# Mutations at the interface between an antibody Fv and a LysR-family protein

## Target and starting design

The target was a LysR-family regulatory helix-turn-helix protein from Acinetobacter bohemicus, and the sequence used may represent a single domain. The site combined a helical surface with an arginine-bearing loop.

Target sequence: MQLNALRYFVMVATTGSFAATAKHFQVPPSSVSRFISGLEQEIGQQLFYRNTRSVRLTEIGENTMSKLGMYLILLISLTSRLQVRVLV

The binder was an antibody Fv comprising the variable domains of a heavy chain (HC) and a light chain (LC).

Starting sequences: VH: EVQLQQSGAELVRPGALVKLSCKASGFTSYTDEIHWVKQRPEQGLEWIGRIALLVGFAIYDPKFQGKASITADTSSNTAYLQLSSLTSEDTAVYYCARLFVKGPSAAMGYWGQGTSVTVSS VL: DIQMTQSPASLSVSVGETVTITCRASENINNLLAWYQQKQGKSPQLLVYAASSLFDGVPSRFSGSGSGTQYSLKINSLQSEDFGNYYCQHSDSDSPWTFGGGTKLEIK

Backbone model:
């Protein structure tokens, strides 16, 4: 499991935007999409609904975010001086 | 029960700054959002932007870049809209709304009562 | 940005009539469309999400339809409490959310 895939997943889930996530990490949007698709293939489940205009979590995606809850500050803050508030 | 309570009416001078508040029920999801909408007198609705309240990440309509600043205080479950360099064009009612999500779809499901801002000389 | 063109701008109709309001998006929004009602002096209220799904508590005389770039809100057997303003709005993830220009529904 790639650490960047988890970081991209968390940021896309919280911002609702592949473009905003790509901008935050200074990578192409295609990289964000590719890493997330790789994560979905690894677990055998979709984390986001397949709609080209929407970025919303599936039930599996919601469960994955829940399980990551205690690590979210670490995943988001490791690479930037991001101002993030987490209720964990 | 979802409730949004907005701060009271503001009467301000041109060039001033105002900060409006929107207090919500407790947030329990990292994807909970507050949206801000402007409505000038006898006019339609304009989307200003949104904030993911627990993360503090805001997204704006480009028309409001530099005019509006959306922030949040998770300890008080409150979102803020700050408007700077006020002109008569900023005279409006400002609504906050909480996101409703169903499957791949989202909409502004729950609205505050609105805050009237009047900019006068 | 996605532009939403709403028509008509106003309607004058009688209680009991059927009304259709239309909304056109400048590009395919893949059913990410909502309809709102705003009565005079009140906050907007969500009526329809996902183009055709009724929000909780909305009377069944309201219905949404459409796909792609063309969407409609239909009100069957209009009631006196239905007068007010109606707005469509898209919720594309990577664009500013924009509203249609609105439709004022007045009693004849």
């Amino acid at each position: 499991m790639q650490l960047n895939a988890l970081r991209y997943f968390v940021m896309v889930a919280t911002t609702g935007s592949f473009a905003a996530t790509a901008k935050h990490f200074q990578v192409p949007p295609s990289s964000v999409s590719r890493f997330i698709s790789g994560l979905e293939q690894e677990i055998g489940q979709q984390l986001f609904y397949r709609n080209t205009r929407s970025v919303r979590l599936t039930e599996i995606g919601e469960n994955t975010m829940s399980k990551l809850g205690m690590y979210l500050i670490l995943l988001i803050s490791l690479t930037s001086r991001l101002q993030v508030r987490v209720l964990v | 029960e979802v409730q949004l309570q907005q701060s009271g009416a503001e009467l301000v001078r041109p060039g001033a700054l105002v900060k409006l508040s929107c207090k919500a029920s407790g947030f329990t999801s990292y994807t909970d959002e507050i949206h801000w909408v402007k409505q000038r007198p006898e006019q339609g609705l304009e989307w200003i932007g949104r904030i993911a309240l627990l993360v503090g990440f805001a997204i704006y309509d480009p028309k409001f870049q530099g005019k509006a600043s959306i922030t949040a205080d998770t300890s008080s479950n409150t979102a803020y809209l700050q408007l700077s360099s006020l002109t008569s064009e900023d005279t409006a009612v400002y609504y906050c709304a909480r996101l409703f999500v169903k499957g791949p779809s989202a909409a502004m499901g729950y609205w505050g009562q609105g805050t009237s801002v009047t900019v006068s000389s | 940005d996605i532009q939403m063109t709403q028509s008509p701008a106003s309607l004058s109709v009688s209680v009991g009539e059927t009304v259709t309001i239309t909304c056109r998006a400048s590009e395919n929004i893949n059913n990410l469309l909502a309809w709102y009602q705003q009565k005079q002096g009140k906050s907007p209220q969500l009526l329809v999400y996902a183009a055709s799904s009724l929000f909780d508590g909305v009377p069944s005389r309201f219905s949404g339809s459409g796909s792609g770039t063309q969407y409609s809100l239909k009100i069957n057997s209009l009631q006196s409490e239905d007068f007010g303003n109606y707005y469509c709005q898209h919720s594309d993830s990577d664009s500013p959310w924009t509203f249609g220009g609105g439709t004022k529904l007045e009693i004849k």

All structures and binding outcomes were computational predictions, and none was measured. Residues are numbered sequentially along each chain, not by an antibody scheme.

In the starting model, the first two HC binding loops, CDR-H1 and CDR-H2, lay against the helices around target T14, T15 and M65. CDR-H3 and the LC engaged the target loop from Y49 to R56. Each mutant was made from, and compared with, the best design at that point, termed the parent sequence.

## HC Y30F

HC Y30, in CDR-H1, rested against target M65 and L72. Its mutation to phenylalanine made essentially no difference to predicted complex formation. F30 kept M65 and met target G69 and I73 in place of L72, suggesting that this largely nonpolar patch had little need for the hydroxyl. The parent sequence was retained.

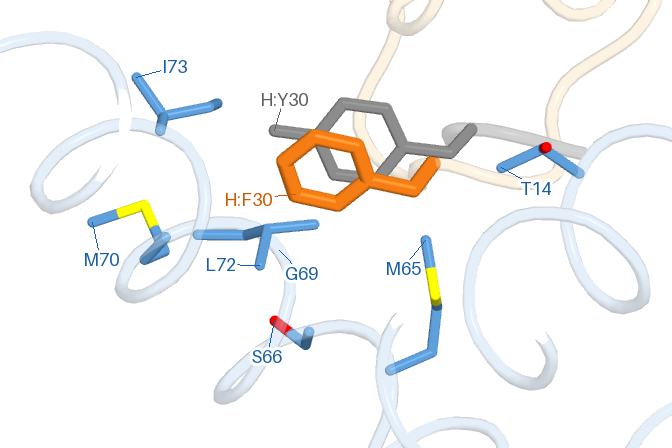
HC Y30F near target M65, G69, L72 and I73, with the old side chain in gray, the new one in orange and target residues in blue. Only one of the repeated predictions is pictured each time, with dashes for its possible hydrogen bonds; only those that persist from model to model count as bonds in the text.

## HC V55G + LC S91D

HC V55, in CDR-H2, lay against target T14, while LC S91, in CDR-L3, only grazed target R53. Predicted binding worsened with the two mutations, and neither was kept. The complex could not be modelled reliably. Loss of the valine's nonpolar surface or the cost of burying an aspartate could have been responsible.

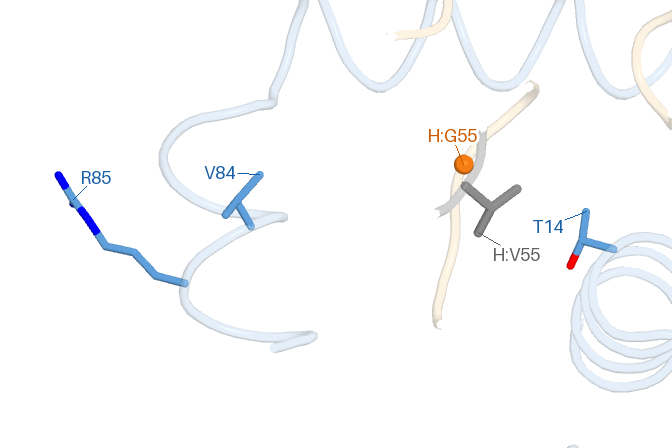
HC V55G with target T14, V84 and R85.

## HC F57Y + LC I29T

HC F57, in CDR-H2, contacted target T15 and A20, and LC I29, in CDR-L1, made marginal contact with target R53. Predicted affinity improved over the parent sequence, and both mutations were carried forward.

Y57 lay against target M11, T15 and H24, while T29 remained peripheral. HC Y30, A52 and L54 gained contacts with target S66, T15 and T14, respectively. Tyrosine keeps the aromatic ring and adds a polar tip, which may have suited a surface bordered by histidine, although neither mutation was tested alone.

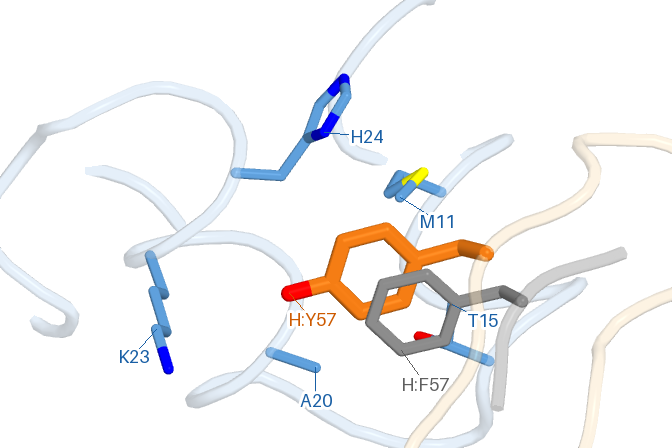
HC F57Y with target M11, T15, A20 and H24.

## HC V55A + LC N30F

HC V55 now contacted target M11 and T14. LC N30, in CDR-L1, hydrogen-bonded to target N51 and T52 and leaned on R53. Relative to the parent sequence, the mutant was predicted to be a poorer binder and was discarded.

A55 kept only M11, and F30 only R53. LC N28 lost its backbone hydrogen bond to target R53, HC Y30 left target S66, and HC Y30 and L54 reached target L72. Both the reduced packing of alanine and the inability of phenylalanine to replace the amide's hydrogen bonds were plausible causes.

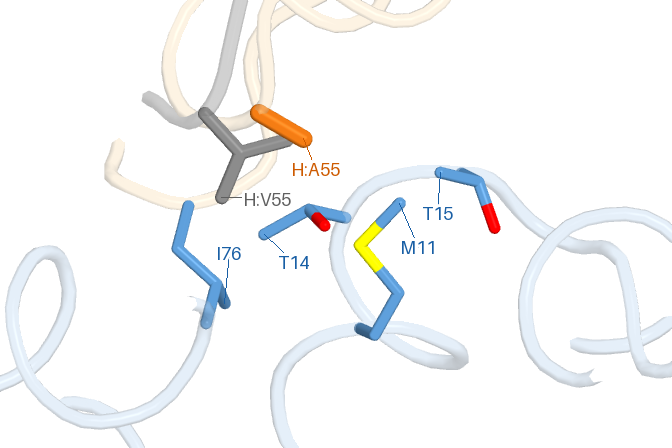
HC V55A with target M11, T14 and T15.

## HC V101L

HC V101, in CDR-H3, brushed target R56. Leucine had no appreciable consequence for predicted complex formation and was not adopted. The longer side chain made fuller contact with R56, while HC Y30 lost target S66. Extra nonpolar contact with the arginine from this position apparently offered no net benefit.

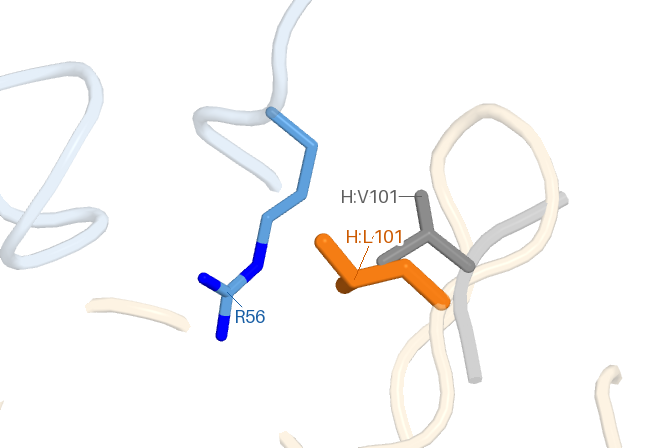
HC V101L beside target R56.

## HC L99Y + LC E27D

HC L99, in CDR-H3, lay at the fringe of target R56, and LC E27, in CDR-L1, formed a salt bridge with target R53. Binding was predicted to worsen with this pair, so the parent sequence stood. No dependable pose emerged. The shorter aspartate may have reached R53 less easily, or the tyrosine may have crowded its surroundings.

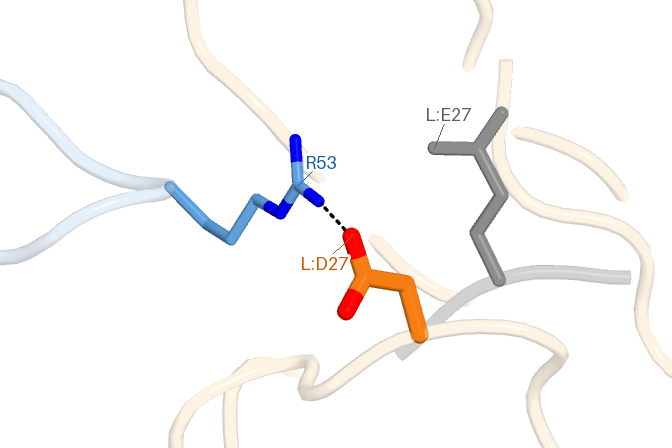
LC E27D beside target R53.

## LC L32M

LC L32, in CDR-L1, sat against target R53 and S54. With methionine, predicted affinity stayed about level with the parent sequence, which was kept. M32 preserved both contacts, as might be expected of a similarly sized nonpolar residue. Elsewhere, HC Y30 and L54 gained target L72, while HC Y30 lost target M65 and S66 and HC Y57 lost target H24.

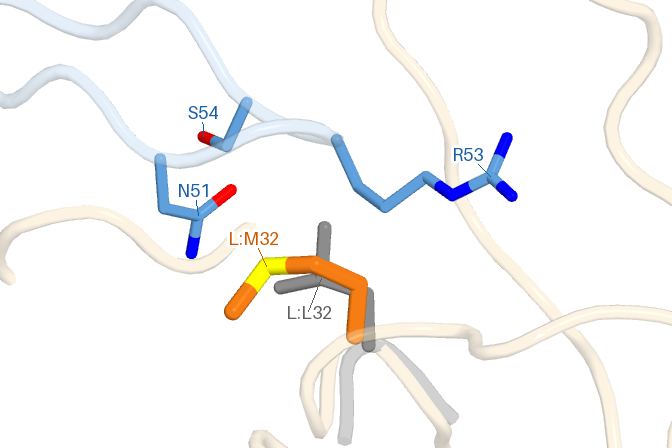
LC L32M with target N51, R53 and S54.

## HC G103Y + LC L32P

HC G103, in CDR-H3, lightly touched target Y49 and R56, and LC L32 contacted target R53 and S54. The mutations produced a far poorer predicted binder than the parent sequence and were dropped. The pose was too uncertain to assign contacts. Either loop could have been distorted, because glycine permits unusual backbone angles and proline restricts them.

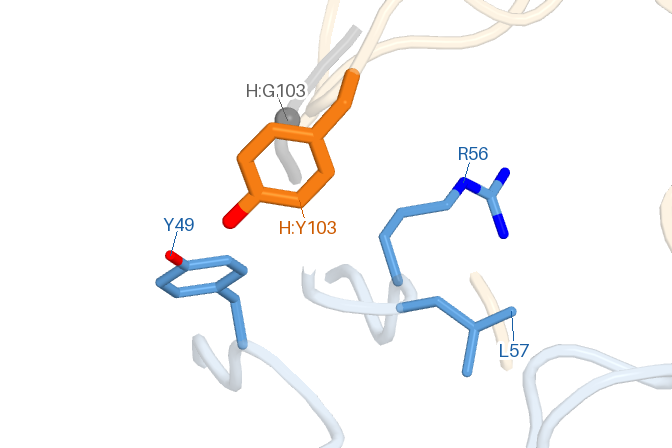
HC G103Y with target Y49, R56 and L57.

## LC L32K

Lysine replaced the LC leucine that adjoined target R53 and S54. The predicted consequence was a loss in complex formation, and leucine was retained.

K32 only skimmed target N51 and S54. CDR-H2 contacts also shifted: HC A52 lost target T14 and T15 and HC L54 lost T14, while HC Y57 gained T14 and HC I59 gained T15. Since methionine had been tolerated, a positive charge near target R53 was a likelier cause than side-chain flexibility.

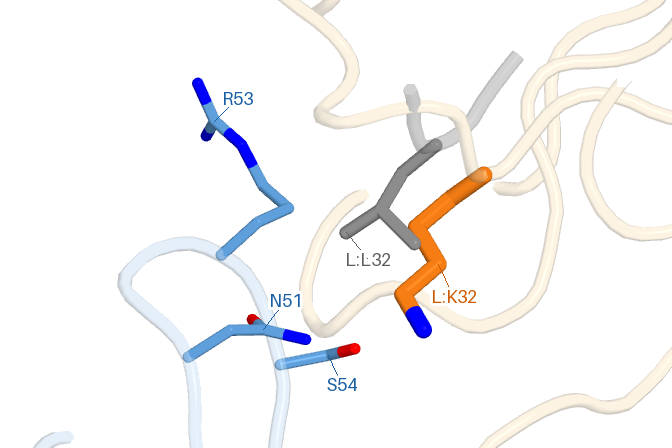
LC L32K with target N51, R53 and S54.

## HC P104T

HC P104, in CDR-H3, rested on target Y49, and its backbone hydrogen-bonded to target S54. Modelled binding worsened with threonine, which was not kept. No reliable structure was obtained, but the proline ring may have both stiffened the loop and provided a suitable surface for the aromatic Y49.

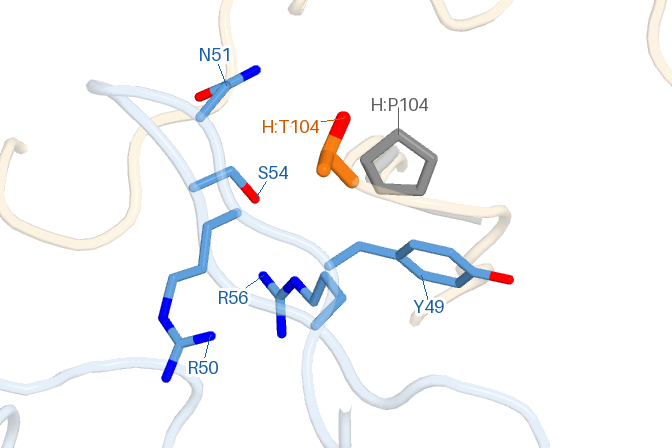
HC P104T with target Y49, N51, S54 and R56.

## HC G103I + LC E27T

HC G103 made slight contact with target Y49 and R56, and LC E27 was salt-bridged to target R53. Predicted affinity fell far below that of the parent sequence, and the mutant was rejected. Its placement on the target was uncertain. Threonine could not supply the negative charge, and branched isoleucine may have strained CDR-H3, but these effects were not separated.

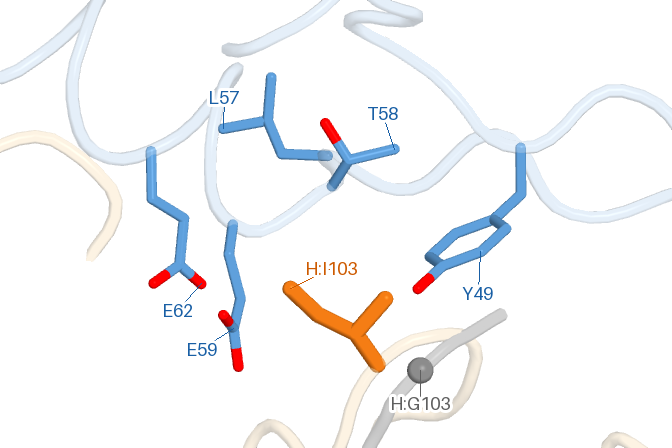
HC G103I with target Y49, L57, T58, E59 and E62.

## HC E33Q

HC E33, in CDR-H1, formed a salt bridge with target R56. Relative to the parent sequence, glutamine made the Fv a better predicted binder, and it was carried forward.

Q33 hydrogen-bonded to the backbone of target T14 and T15. HC A106 gained contact with target R56, and the positively charged HC R50 no longer lay close to that arginine. Unlike a carboxylate, an amide can donate hydrogen bonds. The new bonds and reduced repulsion probably outweighed the lost salt bridge.

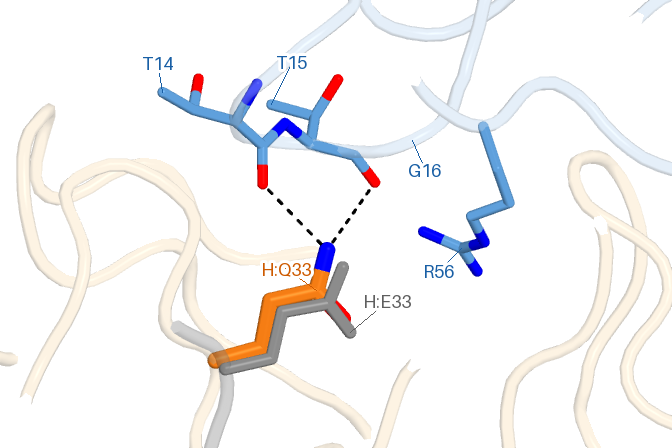
HC E33Q with target T14, T15, G16 and R56.

## HC K102G + HC P104T

In CDR-H3, HC K102 had no persistent target contact, whereas HC P104 engaged target Y49 and S54. Together, the mutations caused a large predicted loss in complex formation and were discarded.

G102 likewise lacked a steady contact, and T104 kept the backbone bond to S54 but lost Y49. HC G103 gained a backbone hydrogen bond to target R56, while packing was lost between HC A106 and target R56 and between LC N30 and target R53. Adding glycine while removing proline may have left the loop too flexible.

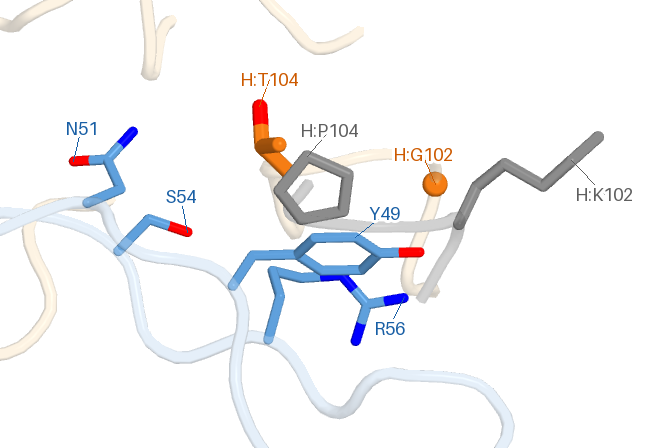
HC K102G + HC P104T with target Y49, N51, S54 and R56.

## HC G103Y

HC G103, which grazed target Y49, R56 and L57, was mutated on its own. Predicted binding worsened sharply with tyrosine, and glycine was retained.

Y103 contacted Y49 and R56, but HC P104 lost target Y49, HC Y30 lost target G69 and HC T31 lost target A13. The ring appeared to gain its contacts by displacing others. This mutation might therefore explain the earlier loss with HC G103Y + LC L32P, leaving the proline's effect unknown.

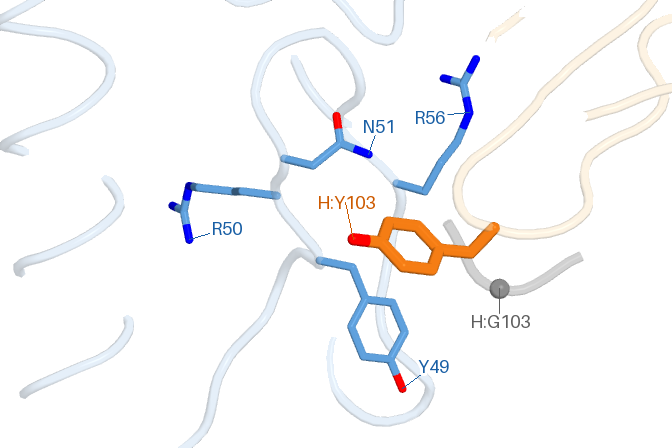
HC G103Y with target Y49, R50, N51 and R56.

## HC K102G

HC K102, with no stable partner on the target, was changed to glycine alone. Predicted affinity diminished, and the parent sequence stood. G102 also made no lasting contact, and LC S93 gained one with target S54, so the contacts did not explain the loss. An effect on loop conformation was possible.

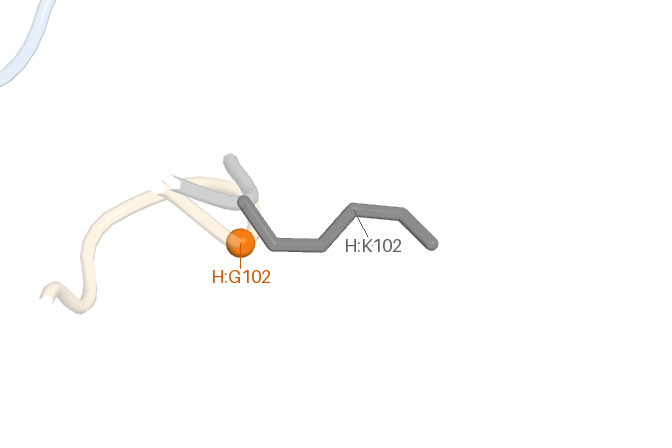
HC K102G, with no target residue near enough to be drawn.

## LC T29I + LC L32V

LC T29, here reverted to isoleucine, lay at the edge of target R53, and LC L32 contacted target R53 and S54. The mutant was predicted to be a better binder than the parent sequence, and both mutations were kept.

I29 remained peripheral, V32 contacted only R53, and LC D92 lost its packing against R53 while still forming a salt bridge with it. These contacts did not account for the gain. The nonpolar pair may have shaped CDR-L1 more favorably, but neither mutation could be credited alone.

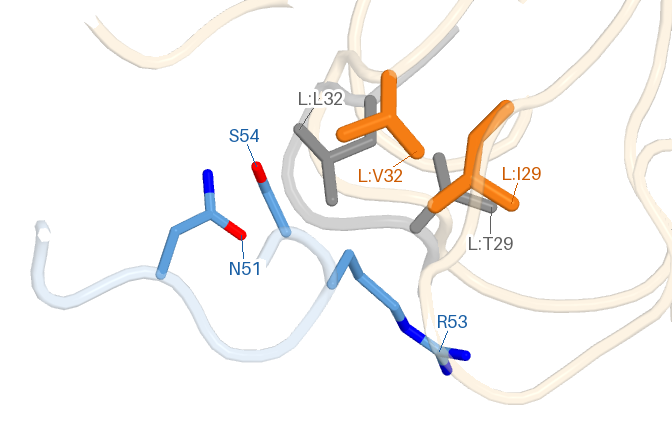
LC T29I + LC L32V with target N51, R53 and S54.

## Final design: HC E33Q + HC F57Y + LC L32V

The best design carried three net mutations, LC position 29 having returned to isoleucine. It was predicted to bind far better than the starting Fv, and its interface was modelled with confidence.

Final sequences: VH: EVQLQQSGAELVRPGALVKLSCKASGFTSYTDQIHWVKQRPEQGLEWIGRIALLVGYAIYDPKFQGKASITADTSSNTAYLQLSSLTSEDTAVYYCARLFVKGPSAAMGYWGQGTSVTVSS VL: DIQMTQSPASLSVSVGETVTITCRASENINNVLAWYQQKQGKSPQLLVYAASSLFDGVPSRFSGSGSGTQYSLKINSLQSEDFGNYYCQHSDSDSPWTFGGGTKLEIK

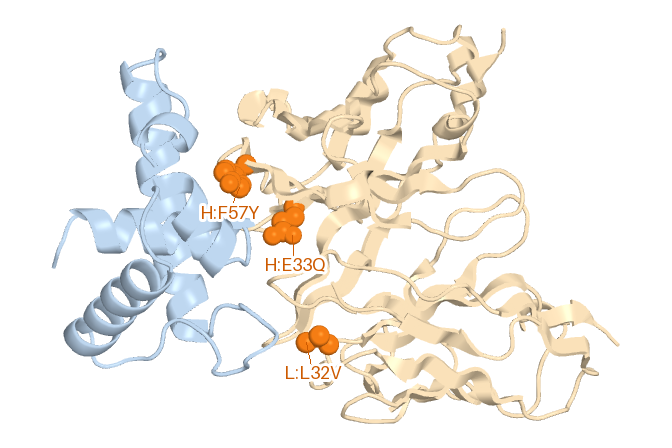
The final complex, with the target in pale blue, the binder in pale orange and the side chains of HC E33Q + HC F57Y + LC L32V as orange spheres.

## What the predictions favored

On the helical surface, the predictions favored nonpolar packing combined with hydrogen bonds to the target backbone. HC A52, L54, V55 and Y57 covered the patch around target M11, T14 and T15, while HC Q33 and R50 supplied the backbone bonds. A neutral amide was preferred to an acid at HC position 33, even at the cost of a salt bridge. Either tyrosine or phenylalanine served at HC position 30, beside target M65.

On the loop, target R53 was the focus of the LC. It was held by acidic LC E27 and D92 and the backbones of LC N28 and S93, with the amide of LC N30 bonding to nearby target N51. LC position 32 suited a nonpolar residue: leucine and methionine were equivalent, and valine did best when paired with LC I29. In CDR-H3, the predictions favored keeping HC K102, G103 and P104, with the proline against target Y49 and HC A106 against target R56.

The predictions argued against lysine at LC position 32, glycine at HC position 102, bulk at HC position 103 and threonine at HC position 104. Shrinking HC V55 or replacing LC E27 or N30 also accompanied predicted losses, although only in double mutants.